# Design review: a nanobody against a Prauserella biotin carboxyl carrier protein

The starting design is a 125-residue nanobody (VHH) set against the biotin carboxyl carrier protein of acetyl-CoA carboxylase from Prauserella, or possibly one domain of it. All structures here are models, and every binding effect is a prediction, not a measurement.

Target: MATIKATMPGVFYRCPSPGAEPYVAEGSDVSEGQTIALIEVMKTFNEVKAEVSGTVTKFLIADGDEVSMGQDIMEVDGA

Starting design: QVQLQESGGGLVQPGGSLRLSCAASGFTVSSHLMGWFRQAPGKEREFVAASISSYGKTNYADSVKGRFTISTDNAKNTVYLQMNSLNSGDTAVYYCAAAVDLPGYLDKTANYDYWGQGTQVTVSS

Predicted complex (target, then binder):
């Protein structure tokens, strides 16, 4: 089991826009370099990329919650 | 086809109030980043306010904070800009805009894909 970590502090979102499907779902595969979430900092929405490949087992942060740099945001299995 | 139509502009005295409306068709305002921009003669279009209604988020330019309020009526698919305590620096054409996706800067015109034709607001002394 590996985790993906926040690369900056801010507000966490799983979707590219409101009402859209999440970038990835629990139980789905992710590839290294794939966008998995957004972090809002000030007036900017920044993409977060997967640093490993595997299966998403759990999101650790809810939409709209704040994250700190280095905070675990997603568990990935099978890497 | 996506359309945005602003209305509610006009002539107002300093200290007065005005409410702008932006009626949208072809998409749902609650699921998009919606913005208001303005352009005074000889100046570039500048950010005023933005909202993401479904996330309950709003952002304002510093020059309008505390005086302007962006809101939505989802049943009418319409975005509003309530403008209070108006002064001569607020005179401009006001544009409604919408972005398809969030990544990027919410206060930059380049991030917005659809624009209305604008409505003139004039604050006379």
């Amino acid at each position: 089991m590996a985790t993906i970590k926040a690369t900056m502090p801010g507000v966490f979102y799983r979707c590219p826009s409101p009402g859209a499907e999440p970038y990835v779902a629990e139980g789905s595969d992710v590839s290294e370099g794939q966008t998995i979430a957004l972090i809002e900092v000030m007036k900017t929405f920044n993409e977060v990329k997967a640093e490993v490949s595997g299966t998403v087992t759990k999101f650790l942060i809810a939409d709209g919650d704040e994250v700190s740099m280095g905070q675990d945001i997603m568990e990935v299995d099978g890497a | 086809q996506v359309q945005l139509q602003e209305s509610g502009g006009g002539l107002v005295q300093p200290g007065g109030s005005l409410r702008l409306s932006c009626a949208a068709s072809g998409f749902t305002v609650s699921s998009h980043l919606m913005g208001w921009f303005r352009q005074a003669p000889g100046k570039e279009r500048e950010f005023v306010a933005a909202s993401i209604s479904s996330y309950g988020k709003t952002n304002y330019a510093d020059s309008v904070k505390g005086r302007f309020t962006i809101s939505t009526d989802n049943a009418k698919n319409t975005v509003y800009l309530q403008m209070n305590s108006l002064n001569s620096g607020d005179t401009a054409v006001y544009y409604c805009a919408a972005a398809v996706d969030l990544p990027g800067y919410l206060d930059k015109t380049a991030n917005y894909d659809y624009w209305g034709q604008g409505t003139q607001v004039t604050v006379s002394s």

Numbering is sequential along each chain and follows no antibody scheme. The binder's CDR3 runs along the target's K43–E47 stretch. Binder G104 and L106 form backbone hydrogen bonds with target F45 and K43, while binder L102 forms one with target P16. In CDR2, binder I52 and Y55 cover target Y13, P18 and F45 between them, and binder K57 makes a salt bridge with target E40.

Every swap is in the binder. Each variant is built on and compared with the current lead, initially the starting design.

## 1. L102N and D107S

Both swaps are in CDR3, where L102 lies against target P16, S17, P18, L38 and F45, and D107 against target K43. The variant is predicted to perform far worse than the current lead.

No reliable bound arrangement emerges. A polar amide probably suits the largely nonpolar patch poorly, and serine removes a negative charge beside a lysine, but the two effects cannot be separated.

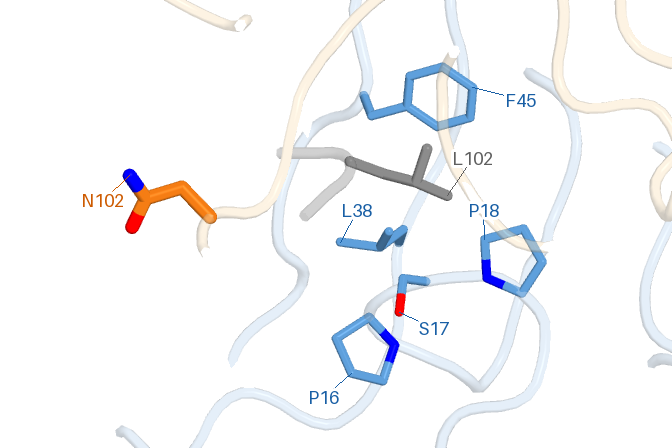
L102N laid onto the earlier design's pose near target P16, P18, L38 and F45, with the old side chain gray, the new one orange and target residues blue. The close-ups each come from a single predicted structure, whose polar contacts are dashed; the text goes by what most predictions agree on, which may be fewer bonds.

## 2. P103K and G104I

In CDR3, P103 rests on target L38 and E47, and G104 pairs with the backbone of target F45. This variant is expected to bind much less strongly.

Its placement is uncertain. Glycine has no side chain to accommodate, so a branched isoleucine may obstruct the backbone pairing, though the lysine could also contribute.

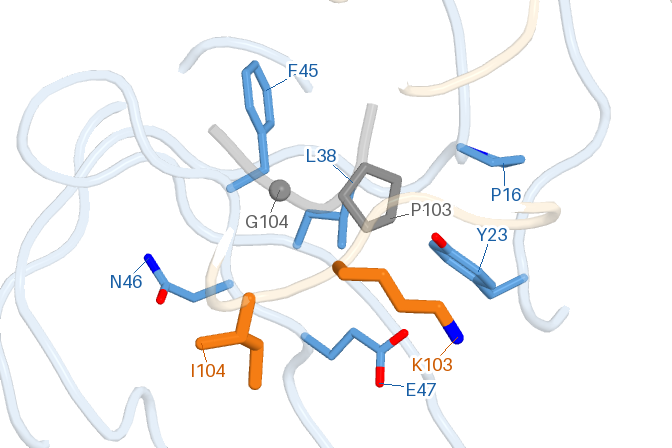
P103K and G104I near target L38, F45 and E47.

## 3. D101W

D101, in CDR3, only grazes target P16 and S17. Its replacement is predicted to outperform the current lead.

W101 settles against target P16, while binder I52 loses contact with target P18. Aromatic rings stack well on proline, which likely explains why tryptophan serves better than a small charged group here. D101W is carried forward.

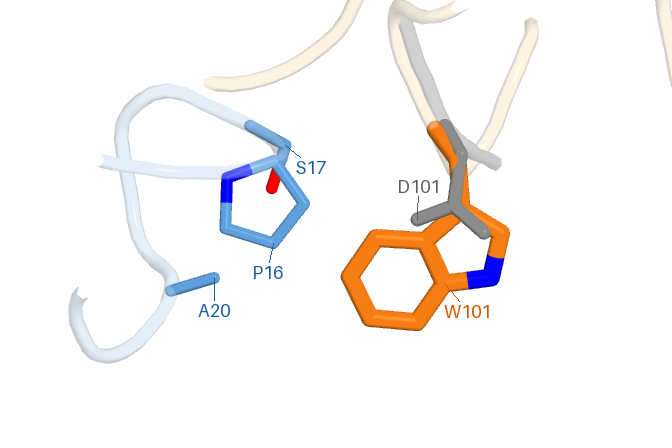
D101W near target P16, S17 and A20.

## 4. S54G, Y55L and L102V

In CDR2, S54 brushes target P18 and Y55 covers target Y13 and P18, while L102 occupies the P16–L38–F45 patch of the target. Together, the swaps are expected to be strongly detrimental to binding.

The model finds no dependable fit. All three side chains shrink, so lost packing is a plausible cause.

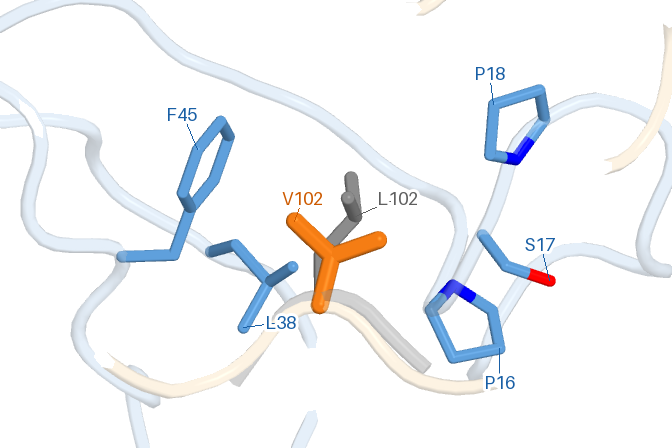
L102V near target P16, P18, L38 and F45.

## 5. I52Y, S54V, Y55W and K57W

These CDR2 positions meet target F45 (I52), P18 (S54), Y13 and P18 (Y55), and E40 (K57). In the modeled complex, the variant binds far less favorably than the current lead.

There is no trustworthy pose to inspect. Four larger side chains may crowd the loop, and tryptophan cannot replace the salt bridge to target E40.

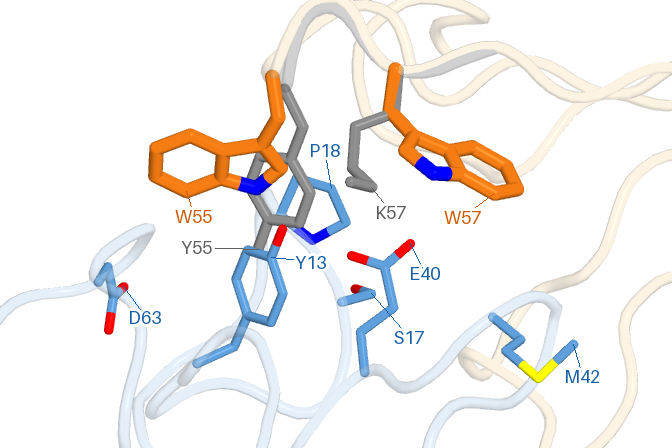
Y55W and K57W laid onto the earlier design's pose near target Y13, P18 and E40.

## 6. Y55K and K57R

Y55 sits on target Y13 and P18, and K57 pairs with target E40. The expected effect on affinity is a large loss.

The binder's position is unresolved. Arginine keeps the positive charge, making the loss of the tyrosine ring the likelier cause, although neither swap is tested alone.

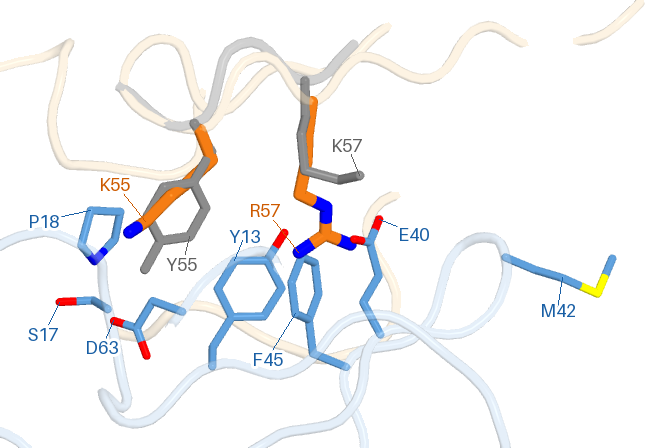
Y55K and K57R laid onto the earlier design's pose near target Y13, P18 and E40.

## 7. Y55T and L102Y

Y55 and L102 both touch target P18, with Y55 also reaching target Y13 and L102 reaching target L38 and F45. Against the target, this variant is predicted to do much worse than the current lead.

It yields no convincing complex. Threonine may cover too little surface at one site, and tyrosine may be too bulky at the other.

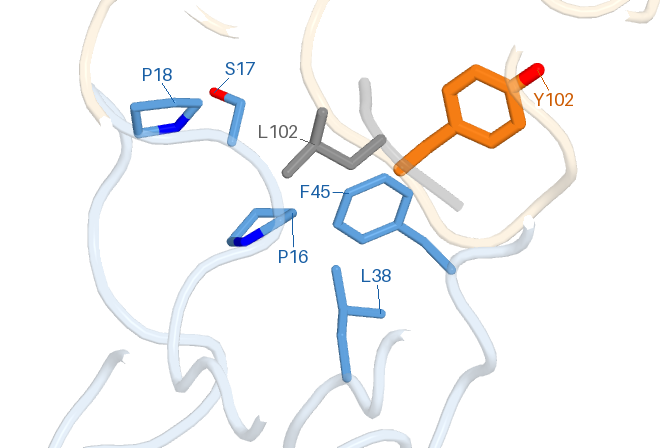
L102Y laid onto the earlier design's pose near target P16, L38 and F45.

## 8. S54I and G104W

S54 lies at the edge of target P18, and G104 hydrogen-bonds to the backbone of target F45. The variant is expected to bind far more weakly.

Its docking is uncertain. As in variant 2, a large side chain at 104 may keep the backbones apart, though a second swap again clouds the reading.

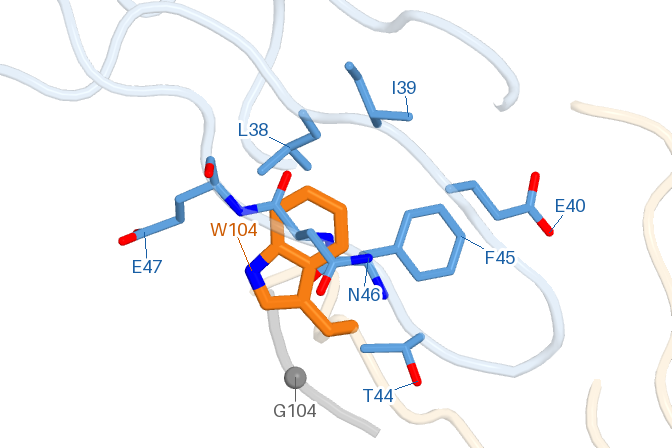
G104W laid onto the earlier design's pose near target L38, E40 and F45.

## 9. Y55V

This single swap replaces the CDR2 ring that contacts target Y13 and P18. It is predicted to fall far short of the current lead.

No credible pose remains, and here one change is responsible. Valine is hydrophobic but short, suggesting that this surface needs the reach and flat face of tyrosine.

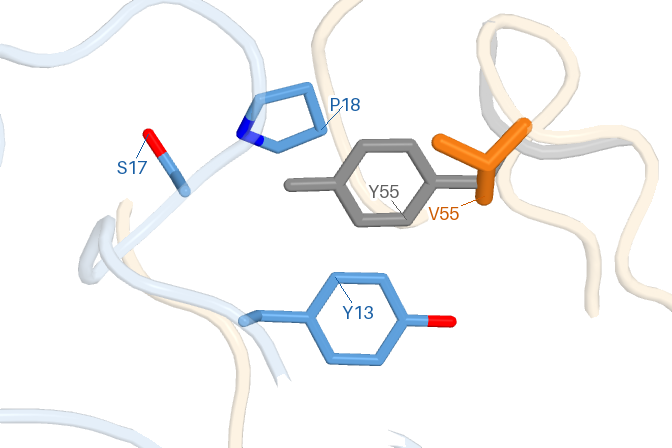
Y55V laid onto the earlier design's pose near target Y13, S17 and P18.

## 10. S31Q, P103Y and Y105K

In the current lead, CDR1's S31 skims target P18 and G19. P103 contacts target L38 and E47, and Y105 contacts target T44. The set is expected to be detrimental to binding.

Q31 meets target G19, and K105 keeps the contact with target T44 and adds a hydrogen bond. Y103 leaves target L38 and E47 and only brushes F45. CDR2 also shifts: I52 regains target P18, Y55 reaches target D63, and K57 trades target E40 for the backbone of G64. The lost packing and salt bridge may outweigh these gains.

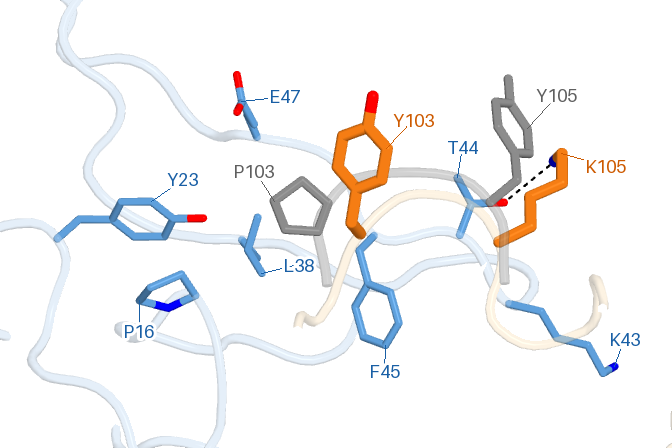
P103Y and Y105K near target L38, T44, F45 and E47.

## 11. S31D and Y105R

S31 makes only glancing contact with target P18 and G19, while Y105 lies on target T44. In complex with the target, the variant is predicted to bind more favorably than the current lead.

D31 now rests on target G19, and R105 keeps the contact with target T44, presumably through its long aliphatic stem. The firmer CDR1 contact may help, but neither swap can claim the gain alone. Both are carried forward.

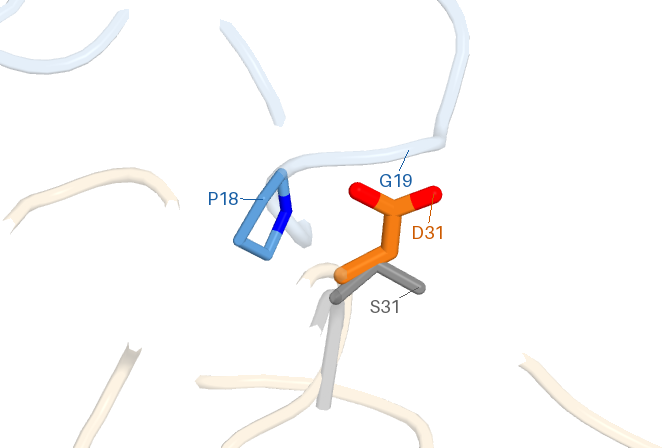
S31D near target P18 and G19.

## 12. Y55W, K57N and L102M

Y55 covers target Y13 and P18, K57 pairs with target E40, and L102 fills the patch around target P16, L38 and F45. Affinity is expected to drop sharply.

W55 keeps the tyrosine's contacts and adds target S17 and F45, M102 retains all of leucine's, and N57 hydrogen-bonds to target E40. Losing the salt bridge may cost something, but the contacts do not explain so large a decline.

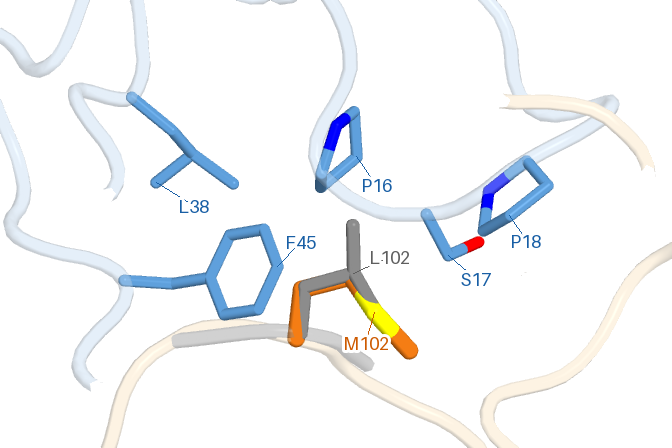
L102M near target P16, P18, L38 and F45.

## 13. L102I

L102 bonds to the backbone of target P16 and nestles among target P16, S17, P18, L38 and F45. With its isomer in place, the variant is predicted to perform far worse than the current lead.

The model cannot place it with confidence. Size and hydrophobicity hardly change, so shape is the likely issue: isoleucine branches nearer the backbone, as does the valine in variant 4.

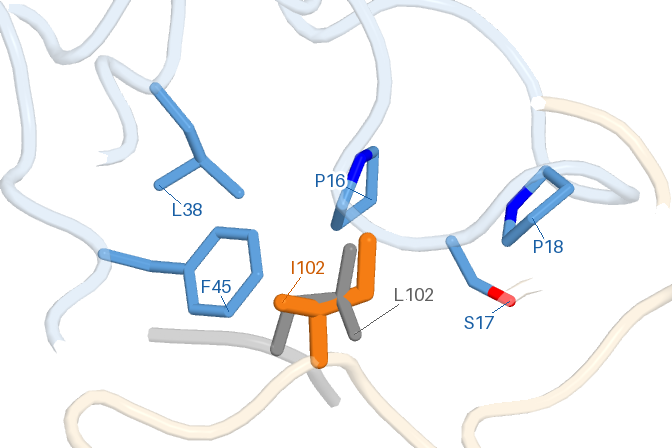
L102I near target P16, P18, L38 and F45.

## 14. V29A, S53E and P103A

V29 in CDR1 and S53 in CDR2 have no lasting target contact, while P103 touches target L38 and E47. This variant is expected to bind more strongly.

A29 and E53 also lack steady contacts, and A103 keeps only target E47. Binder S54 now rests on target P18, while L102 lets go of it. The loops may settle more comfortably, but the contacts offer no clear explanation. All three swaps are carried forward.

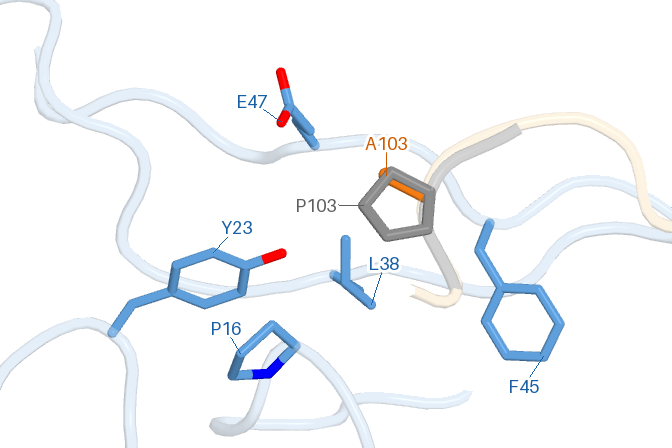
P103A near target L38, F45 and E47.

## 15. S54T, N59Y, K108D and A110E

In CDR2, S54 contacts target P18 and N59 just reaches target K43. K108 and A110, in CDR3, have no persistent contact. The combination is predicted to outperform the current lead.

T54 stays on target P18. Y59 lies against target E40 and hydrogen-bonds to it, while K57 loses its packing there but keeps the salt bridge. D108 and E110 gain no steady contacts. Tyrosine's reach and hydroxyl plausibly help, though its share is not isolated. All four swaps are carried forward.

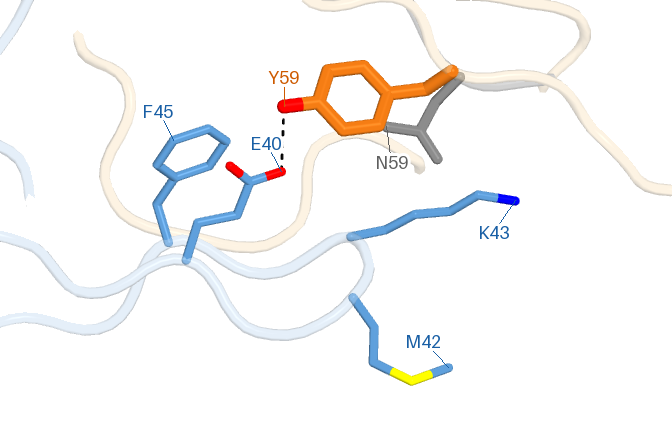
N59Y near target E40, M42, K43 and F45.

## 16. Y55V, G104L, R105N and D107Y

Y55 touches target Y13 and P18, while G104, R105 and D107 meet target F45, T44 and K43 respectively. These swaps are expected to be very damaging to binding.

No reliable complex forms in the model. Y55V was enough to cause this in variant 9, so little can be inferred about the other three.

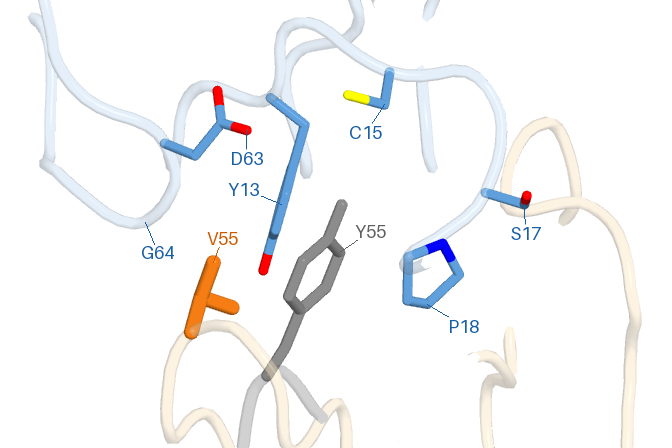
Y55V near target Y13, S17 and P18.

## 17. D31Y and L102Y

By this point D31 has a backbone hydrogen bond with target S17 as well as its contact with G19. L102 touches target P16, S17, L38 and F45. In the modeled complex, the variant binds much less favorably than the current lead.

Its pose is uncertain. Either ring could crowd the target's P16–G19 loop.

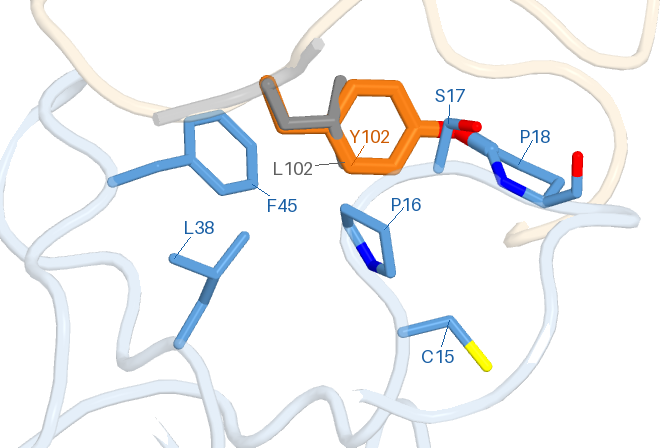
L102Y near target P16, S17, L38 and F45.

## 18. L102Y

Here only L102 changes, from its place against target P16, S17, L38 and F45. The predicted effect on affinity is strongly detrimental.

Again there is no dependable pose. The rigid ring probably does not fit the space that leucine fills. This swap alone could account for variant 17, and perhaps variant 7, leaving D31Y unjudged.

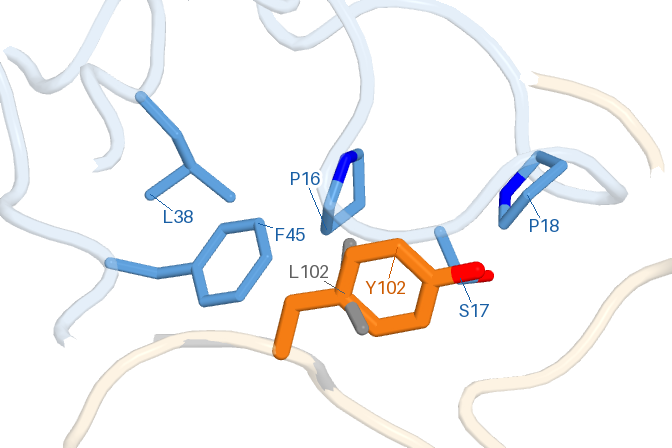
L102Y near target P16, P18, L38 and F45.

## The resulting design

The best design overall is variant 15, which has a confidently modeled interface and is predicted to bind far better than the starting design. It carries V29A, S31D, S53E, S54T, N59Y, D101W, P103A, Y105R, K108D and A110E.

Final design: QVQLQESGGGLVQPGGSLRLSCAASGFTASDHLMGWFRQAPGKEREFVAASIETYGKTYYADSVKGRFTISTDNAKNTVYLQMNSLNSGDTAVYYCAAAVWLAGRLDDTENYDYWGQGTQVTVSS

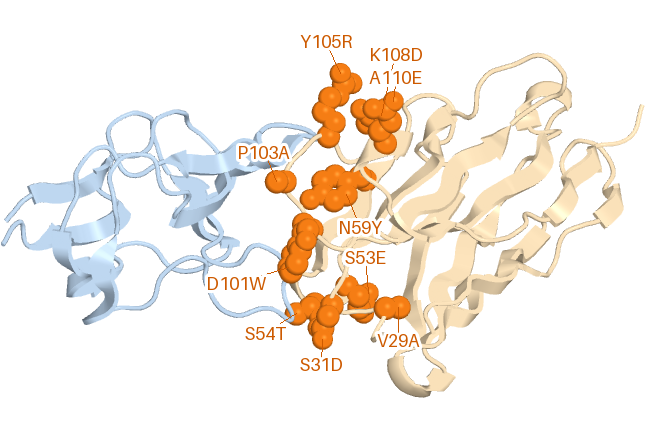
The whole final complex, with the target pale blue, the binder pale orange and side chains that differ from the start shown as orange spheres.

## What this target wants

The predictions favor a CDR3 that pairs its backbone with target P16, F45 and K43 through binder L102, G104 and L106. Keep leucine at 102 for the nonpolar patch of target P16, L38 and F45, and tyrosine at 55 for target Y13 and P18. Single swaps at either position sharply reduce predicted binding. Glycine at 104 also looks necessary, although it is only ever replaced alongside other changes.

Around this core, the models favor tryptophan at binder 101 against target P16, the only gain traced to one swap. The preferred combinations put lysine at 57 and tyrosine at 59 against target E40, aspartate at 31 beside target G19, threonine at 54 on target P18, a small residue at 103 and arginine at 105 on target T44. Binder I52 stays on target P18 and F45, and binder F47, Y60 and D107 surround target K43.

The predictions argue against branching near the backbone or a bulky ring at 102, short or nonaromatic residues at 55, large side chains at 103 and 104, and giving up the salt bridge to target E40. Extra contacts alone are a poor guide, since variant 12 gains some and is still predicted to bind much more weakly.